Biochemist: How does a binder cover a greasy helical surface while accommodating the charges and loop backbone around it? That is the problem posed by this site on a DUF1659 domain-containing protein from an uncultured Phascolarctobacterium species.

The target sequence is: MAAEKTLIYRSVSLEVPYSTDGEGNPVCVNRSVGKVNPEATDDVLYEAVTKLATLMDKQPNKIIISEKHELAESL

The starting 84-residue minibinder is: MEDLEDEDIETILEIIAEFPAIIDVDEDEDIYEEFEKSLDKLAKKSPEAAKIMRKIQKKYSSNSKTTLVVLSLVIEILLERLSS

Predicted complex (target, then binder):
Amino acid sequence: MAAEKTLIYRSVSLEVPYSTDGEGNPVCVNRSVGKVNPEATDDVLYEAVTKLATLMDKQPNKIIISEKHELAESL
Amino acid sequence: MEDLEDEDIETILEIIAEFPAIIDVDEDEDIYEEFEKSLDKLAKKSPEAAKIMRKIQKKYSSNSKTTLVVLSLVIEILLERLSS
């Protein structure tokens, strides 16, 4: 019995500085970039997203990829 | 508000060339309506920037929803820049 994982959803978001709390800790928010093609490589995503970021007033701290996989029995 | 610099416009054109192949579109969204809303907001703050974005939309749009999603994303970023 073997199982196979299949990527069914991928999205990209940016963690952007928003404020600081009363203790001086940074508070960030996530800006959604969108749902992305599962076949796009990480290098292609990084290059495209960093070009998008050059237009932004506040620079993102992180580029976050969110993925969902379906786990199913393979043949 | 500052005008879009030539460097900004060049960057936007590169994004429009690259991102549509990367972006997937949600089937349930009214992408055309959201684009027009975003463009109208931009026009109120910077008529010149909105004019440029409309020209880009007309030049690169082949009725592609992916292109409109990317343009709307760029417009949202520009709006935040203008509001800072």
């Amino acid at each position: 019995m073997a199982a196979e994982k299949t990527l069914i959803y991928r999205s990209v978001s940016l963690e952007v500085p928003y404020s600081t709390d009363g203790e001086g800790n940074p508070v960030c928010v996530n800006r959604s970039v969108g749902k992305v093609n599962p076949e796009a490589t990480d290098d292609v995503l990084y290059e495209a997203v960093t070009k998008l970021a050059t237009l932004m007033d506040k620079q993102p701290n992180k580029i976050i990829i969110s993925e969902k996989h379906e786990l199913a029995e393979s043949l | 508000m500052e005008d879009l610099e030539d460097e900004d416009i060049e960057t936007i054109l590169e994004i429009i060339a690259e991102f549509p192949a990367i972006i997937d579109v949600d089937e349930d969204e009214d992408i055309y309506e959201e684009f027009e809303k975003s463009l109208d907001k931009l026009a109120k703050k910077s008529p010149e920037a909105a004019k440029i974005m409309r020209k880009i939309q007309k030049k690169y749009s082949s009725n592609s929803k992916t292109t409109l999603v990317v343009l709307s994303l760029v417009i949202e970023i520009l709006l935040e820049r203008l509001s800072s």

Structural biologist: All the structures and outcomes here are model predictions, untested by experiment. Each mutant of the binder is compared with the template, the best design so far.

Biochemist: Binder loop residue I23 grazes target K35 and V36. Would I23H bind weaker than the template, or stronger?

Structural biologist: Weaker, the model predicts. Histidine hydrogen-bonds to the target V33 backbone, while binder F19 loses target V49. The new bond may not repay disturbed packing.

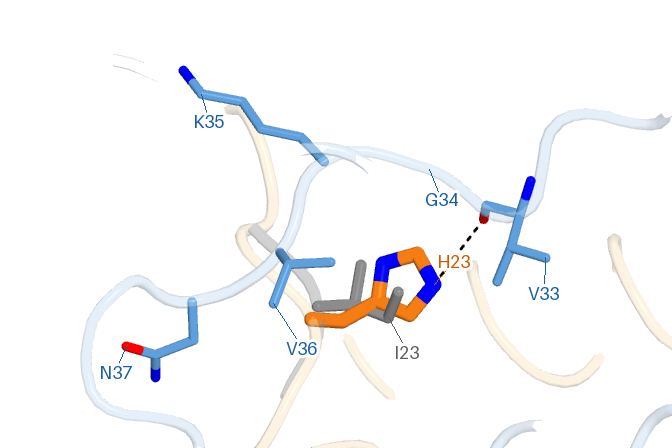
I23H near target V33 and K35, with the old side chain gray, the new orange and target residues blue. Here and below, any dashes link polar atoms that lie close in one sampled model; some don't hold up in repeat predictions, and the text doesn't count them.

Biochemist: T11 in helix 1 rests on target L55, Y32 has no steady partner, and S84 hydrogen-bonds to target D57. Is T11A with Y32R and S84Q an upgrade?

Structural biologist: More of a predicted sidegrade. A11 and Q84 only skim the target, R32 finds no partner, and binder E14 loses its salt bridge to target K51. Those contacts seem dispensable.

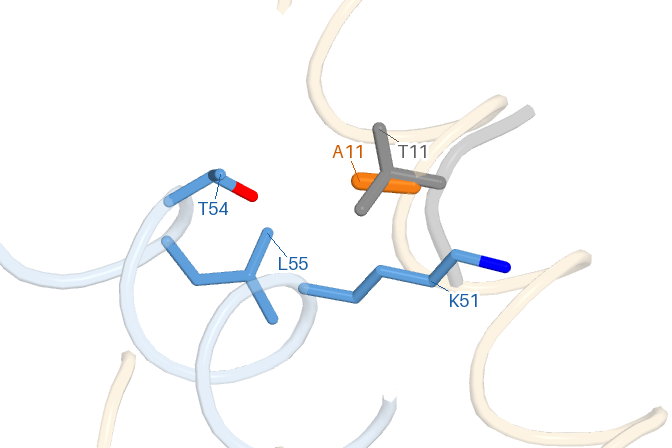
T11A beside target K51, T54 and L55.

Biochemist: In helix 4, L73 lies against target V33 and L52, and V74 brushes L52 and L55. Do L73M and V74F, together with I23Q in the loop, bind more tightly or loosely?

Structural biologist: Far more loosely, by prediction, with no reliable binding mode. Phenylalanine might crowd the target leucines, but no mutation can be singled out.

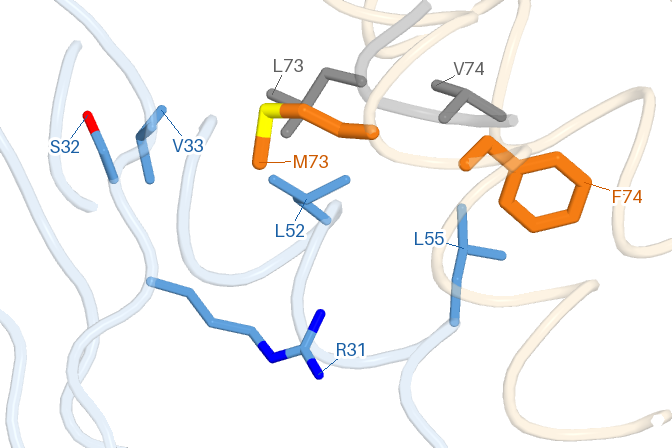
L73M and V74F near target V33, L52 and L55.

Biochemist: Suppose someone swapped in S84N, replacing the serine bonded to target D57. An upgrade?

Structural biologist: A wash in the model. Asparagine hardly reaches D57, suggesting that this terminal hydrogen bond adds little.

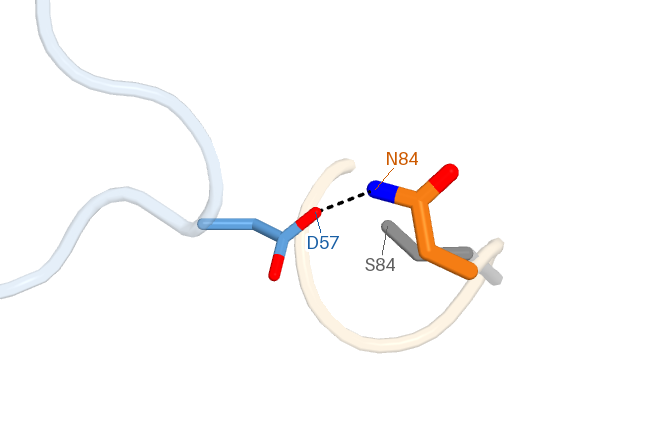
S84N beside target D57.

Biochemist: Would the longer S84Q, at that same serine, bind weaker or stronger?

Structural biologist: Probably neither; the predictions are roughly equal. Glutamine makes no lasting contact, again implying that the bond is optional.

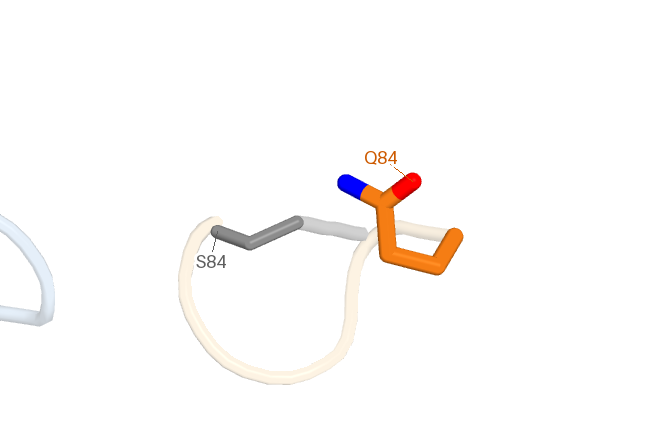
S84Q, with the old binder overlaid on the new pose.

Biochemist: Loop residue D24 makes a backbone hydrogen bond with target K35 and lies along K35, V36 and N37. Is D24V an upgrade?

Structural biologist: A computed sidegrade. Valine keeps all those contacts, so the backbone probably matters more than the charge.

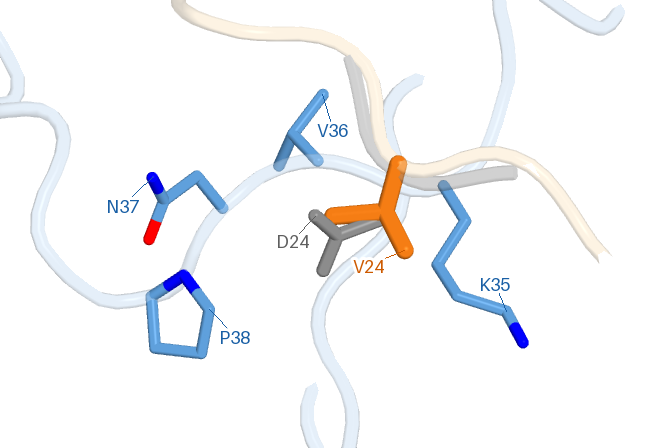
D24V against target K35, V36 and N37.

Biochemist: I15 covers target K51, L52 and L55, while R81 bonds to the L55 backbone and leans on D57. Do I15E and R81I, with D24F beside target K35, tighten or loosen binding?

Structural biologist: They are predicted to loosen it greatly, leaving no convincing pose. Burying glutamate against leucines could be costly, as could losing arginine's hydrogen bond.

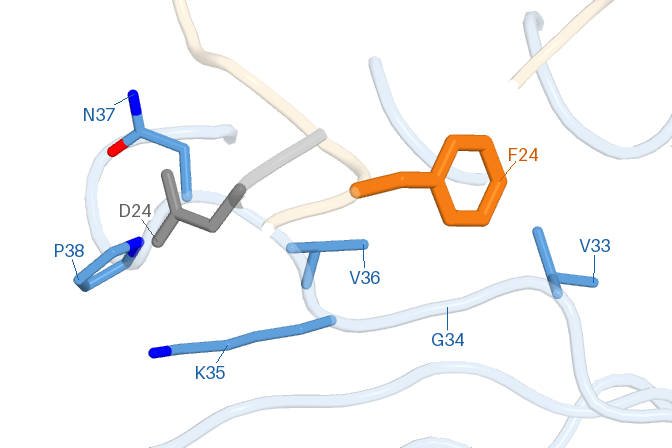
D24F near target K35, V36 and N37, with the mutant overlaid on the template's pose.

Biochemist: F19 contacts target A48, V49 and L52. Suppose someone combined F19L with D24V in the loop and V74I at the edge of target L52 and L55. An upgrade?

Structural biologist: Yes, a predicted upgrade, and all three carry into the new template. L19 keeps only A48, V24 retains the loop contacts, and I74 settles against L55. D24V alone was neutral, so a better hydrophobic fit at 19 or 74 is plausible, though neither is isolated.

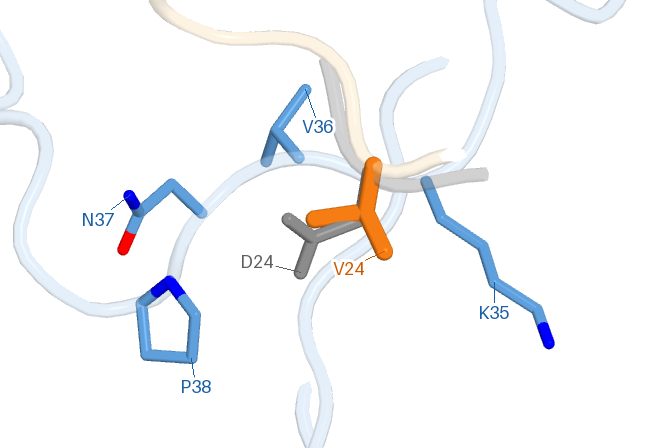
D24V alongside target K35, V36 and N37.

Biochemist: T11 still rests on target L55. Would T11A alone bind weaker or stronger?

Structural biologist: About equally, the model says. Alanine also reaches L55, so a methyl group apparently suffices.

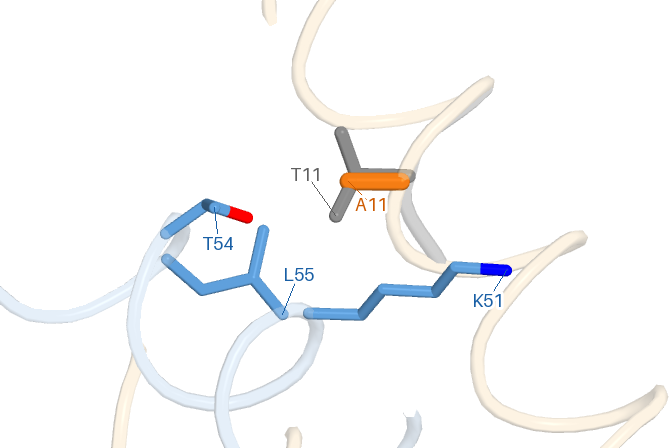
T11A near target K51, T54 and L55.

Biochemist: E18 forms a salt bridge with target K51 but sits near the like-charged E47. Is E18L an upgrade?

Structural biologist: Another predicted sidegrade. Leucine lies against target E47, A48 and K51. Added packing and relief from repulsion may offset the lost bridge.

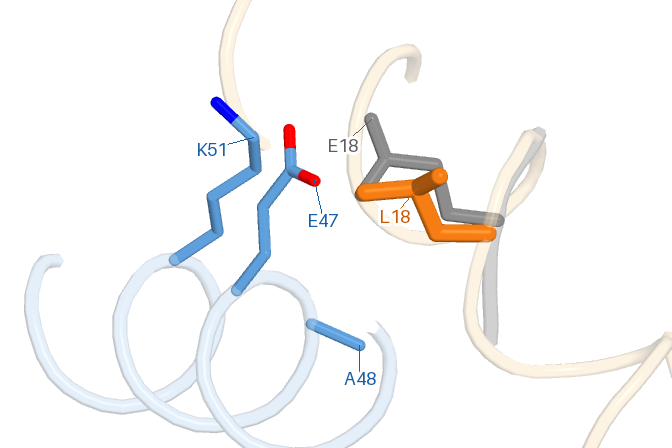
E18L beside target E47, A48 and K51.

Biochemist: L19 touches target A48. I22 contacts target V36, A40, V44 and L45, with a backbone bond to N37, and I77 sits on L52, L55 and M56. Do L19K, I22V and I77Q together bind more tightly or loosely?

Structural biologist: Much more loosely, the model suggests, and it cannot place the binder with confidence. Lysine and glutamine probably suit this oily surface poorly, though their effects aren't separable from valine's.

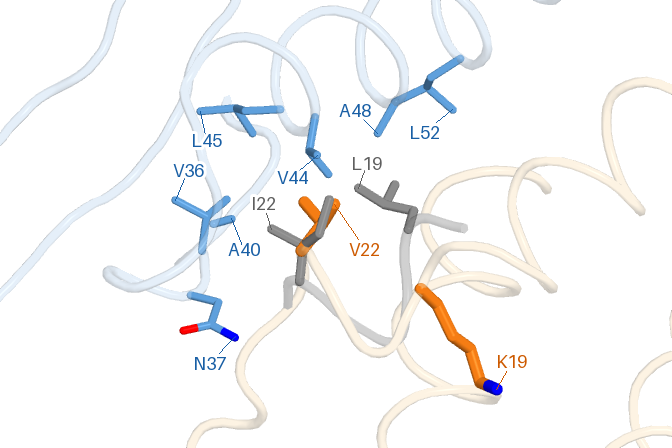
I22V and L19K near target V36, V44, A48 and L52.

Biochemist: D8 skims target L55, V24 follows the K35 loop, and E80 pairs with target R31. Suppose someone swapped in D8F, V24W and E80Q. An upgrade?

Structural biologist: No, a predicted downgrade. F8 meets L55 and W24 adds target P38, but Q80 touches R31 without a salt bridge. Binder L19 and L73 also lose target A48 and L52, so gains at the rim may come at the center's expense.

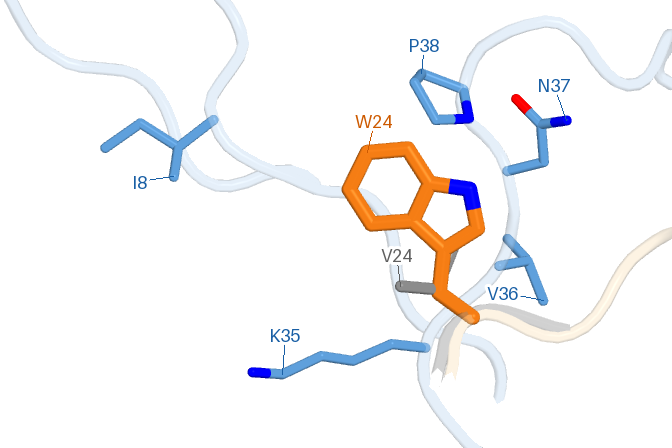
V24W near target K35, N37 and P38.

Biochemist: Would I77W alone, replacing the isoleucine on target L52, L55 and M56, bind weaker or stronger?

Structural biologist: Far weaker, by prediction. Tryptophan keeps L52 and M56 and reaches target L14, but loses L55, while binder L19 leaves target A48. The large ring probably spoils the fit between the helices.

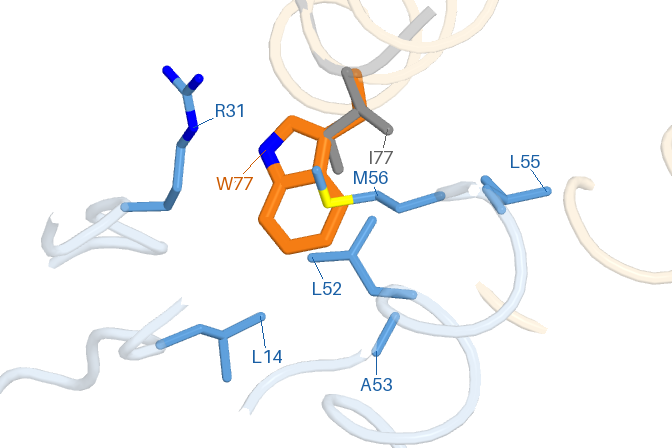
I77W among target L14, L52, L55 and M56.

Biochemist: K59 in helix 3 has no steady target partner. Is K59S an upgrade?

Structural biologist: A sidegrade in the model, presumably because serine also stays clear of the interface.

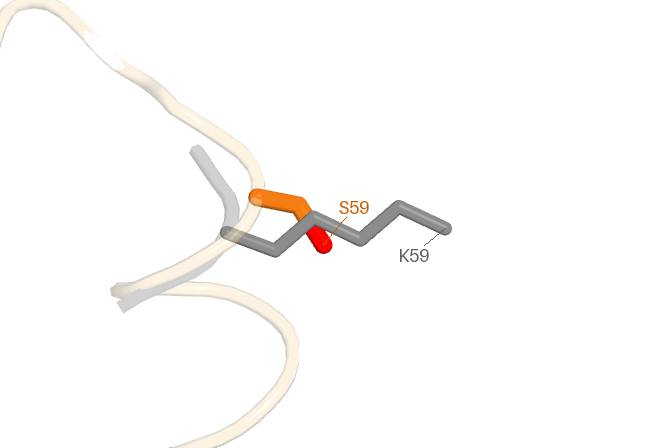
K59S, with no target residue close enough to draw.

Biochemist: I22 lies by target V36 and V44, I77 on the leucines, and R81 by L55 and D57. Do I22T, I77M and R81E tighten or loosen binding?

Structural biologist: Predicted binding is far looser, with no dependable pose. Threonine offers less hydrophobic surface, methionine changes the shape, and glutamate could repel D57; any might contribute.

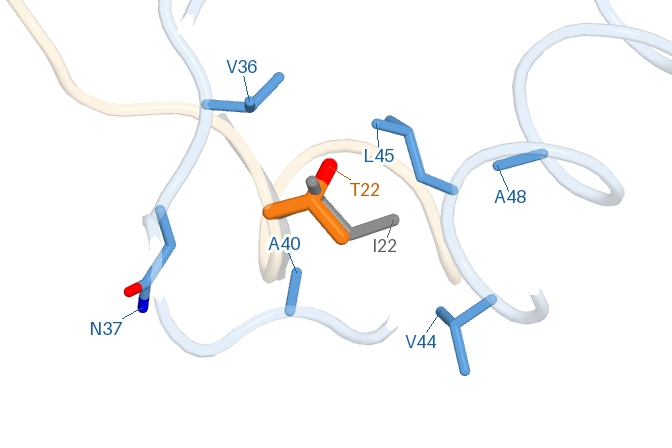
I22T near target V36, A40, V44 and L45.

Biochemist: E76 in helix 4 makes no lasting target contact. Suppose someone swapped in E76S. An upgrade?

Structural biologist: A computed wash. Serine hydrogen-bonds to target R31, but perhaps gains little over bonding to water.

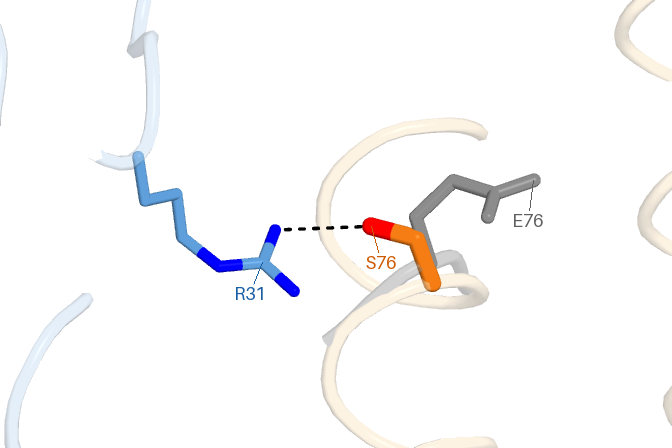
E76S beside target R31.

Biochemist: Would I22Y, replacing the isoleucine against target V36, A40, V44 and L45, bind weaker or stronger?

Structural biologist: Stronger, the model predicts, so it becomes the template. Tyrosine keeps the backbone bond to target N37 and lies across E39, A40 and V44, giving up V36 and L45. Binder A21 gains a backbone bond to N37, although binder I15 loses target L55. The ring may seat this end of helix 1 better against the target loop.

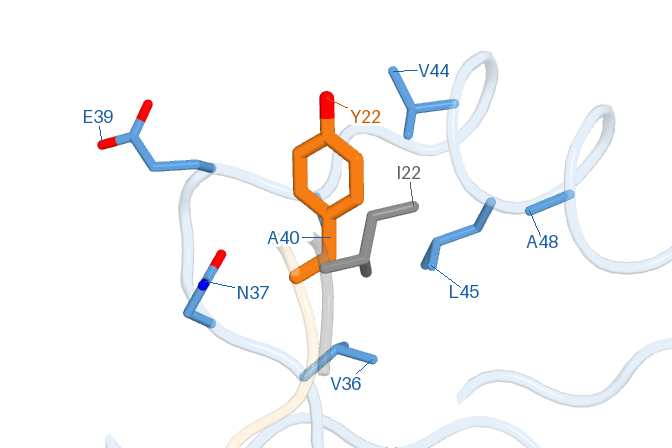
I22Y near target N37, E39, A40 and V44.

Biochemist: I15 now touches target K51 and L52, Y22 covers A40 and V44, and E80 pairs with R31. Is I15V with Y22K and E80D an upgrade?

Structural biologist: No, a large predicted downgrade. V15 keeps its partners, D80 keeps the bridge, and K22 touches target A40, V44 and L45. The contacts explain little, though a charge in that nonpolar patch is a plausible cost.

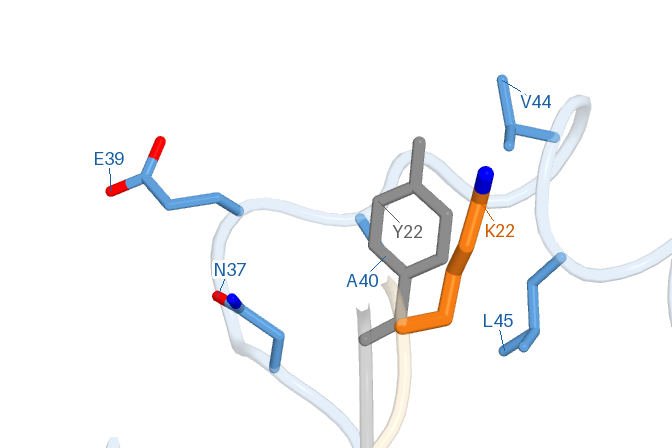
Y22K near target A40, V44 and L45.

Biochemist: Does I15T, at that isoleucine on target K51 and L52, bind more tightly or loosely?

Structural biologist: Neither; it is expected to bind about as well. Threonine only grazes both, so this template seems not to need close packing there.

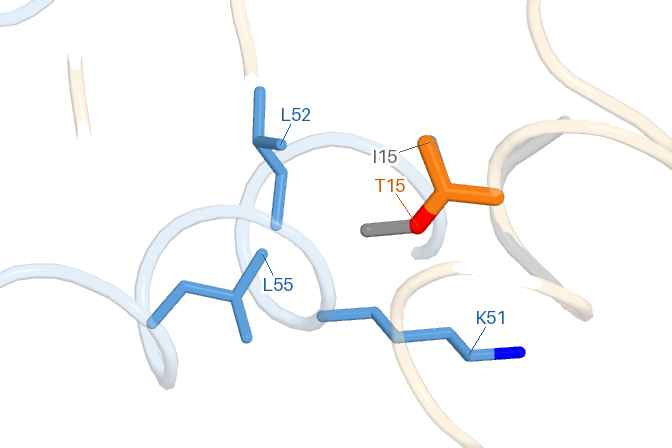
I15T beside target K51, L52 and L55.

Biochemist: Which design comes out best?

Structural biologist: The one carrying F19L, I22Y, D24V and V74I. It has a confidently modelled interface and is predicted to bind far better than the start.

Its sequence is: MEDLEDEDIETILEIIAELPAYIVVDEDEDIYEEFEKSLDKLAKKSPEAAKIMRKIQKKYSSNSKTTLVVLSLIIEILLERLSS

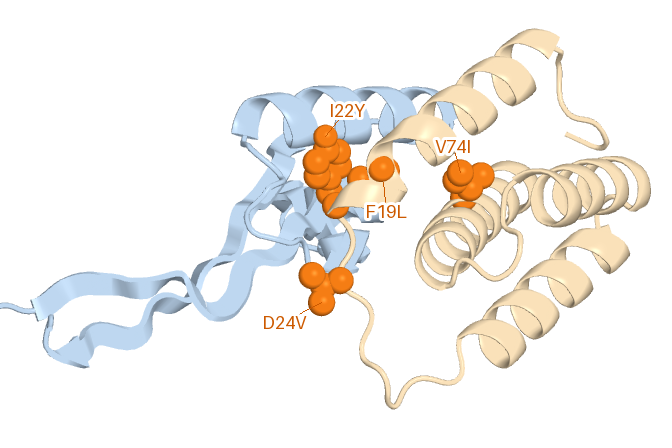
The final complex, with the target pale blue, the binder pale orange and changed side chains as orange spheres.

Biochemist: So what does this target want from a binder?

Structural biologist: The predictions favor moderately sized aliphatic side chains from helix 4 on target L52, L55 and M56: leucine at 73 and isoleucine at 74 and 77, with leucine nearby at 19. They favor tyrosine at 22 over target A40 and V44, and backbone bonds from 22 and 24 to the target loop, with valine or aspartate at 24. The best design also keeps E80 on target R31 and R81 by D57, though neither was varied alone. Binder positions 11, 18, 59, 76 and 84 look tolerant, and 15 accepts threonine. The predictions argue against tryptophan at 77 and histidine at 23 and, less certainly because mutations came together, against charges at 15, 19 or 22.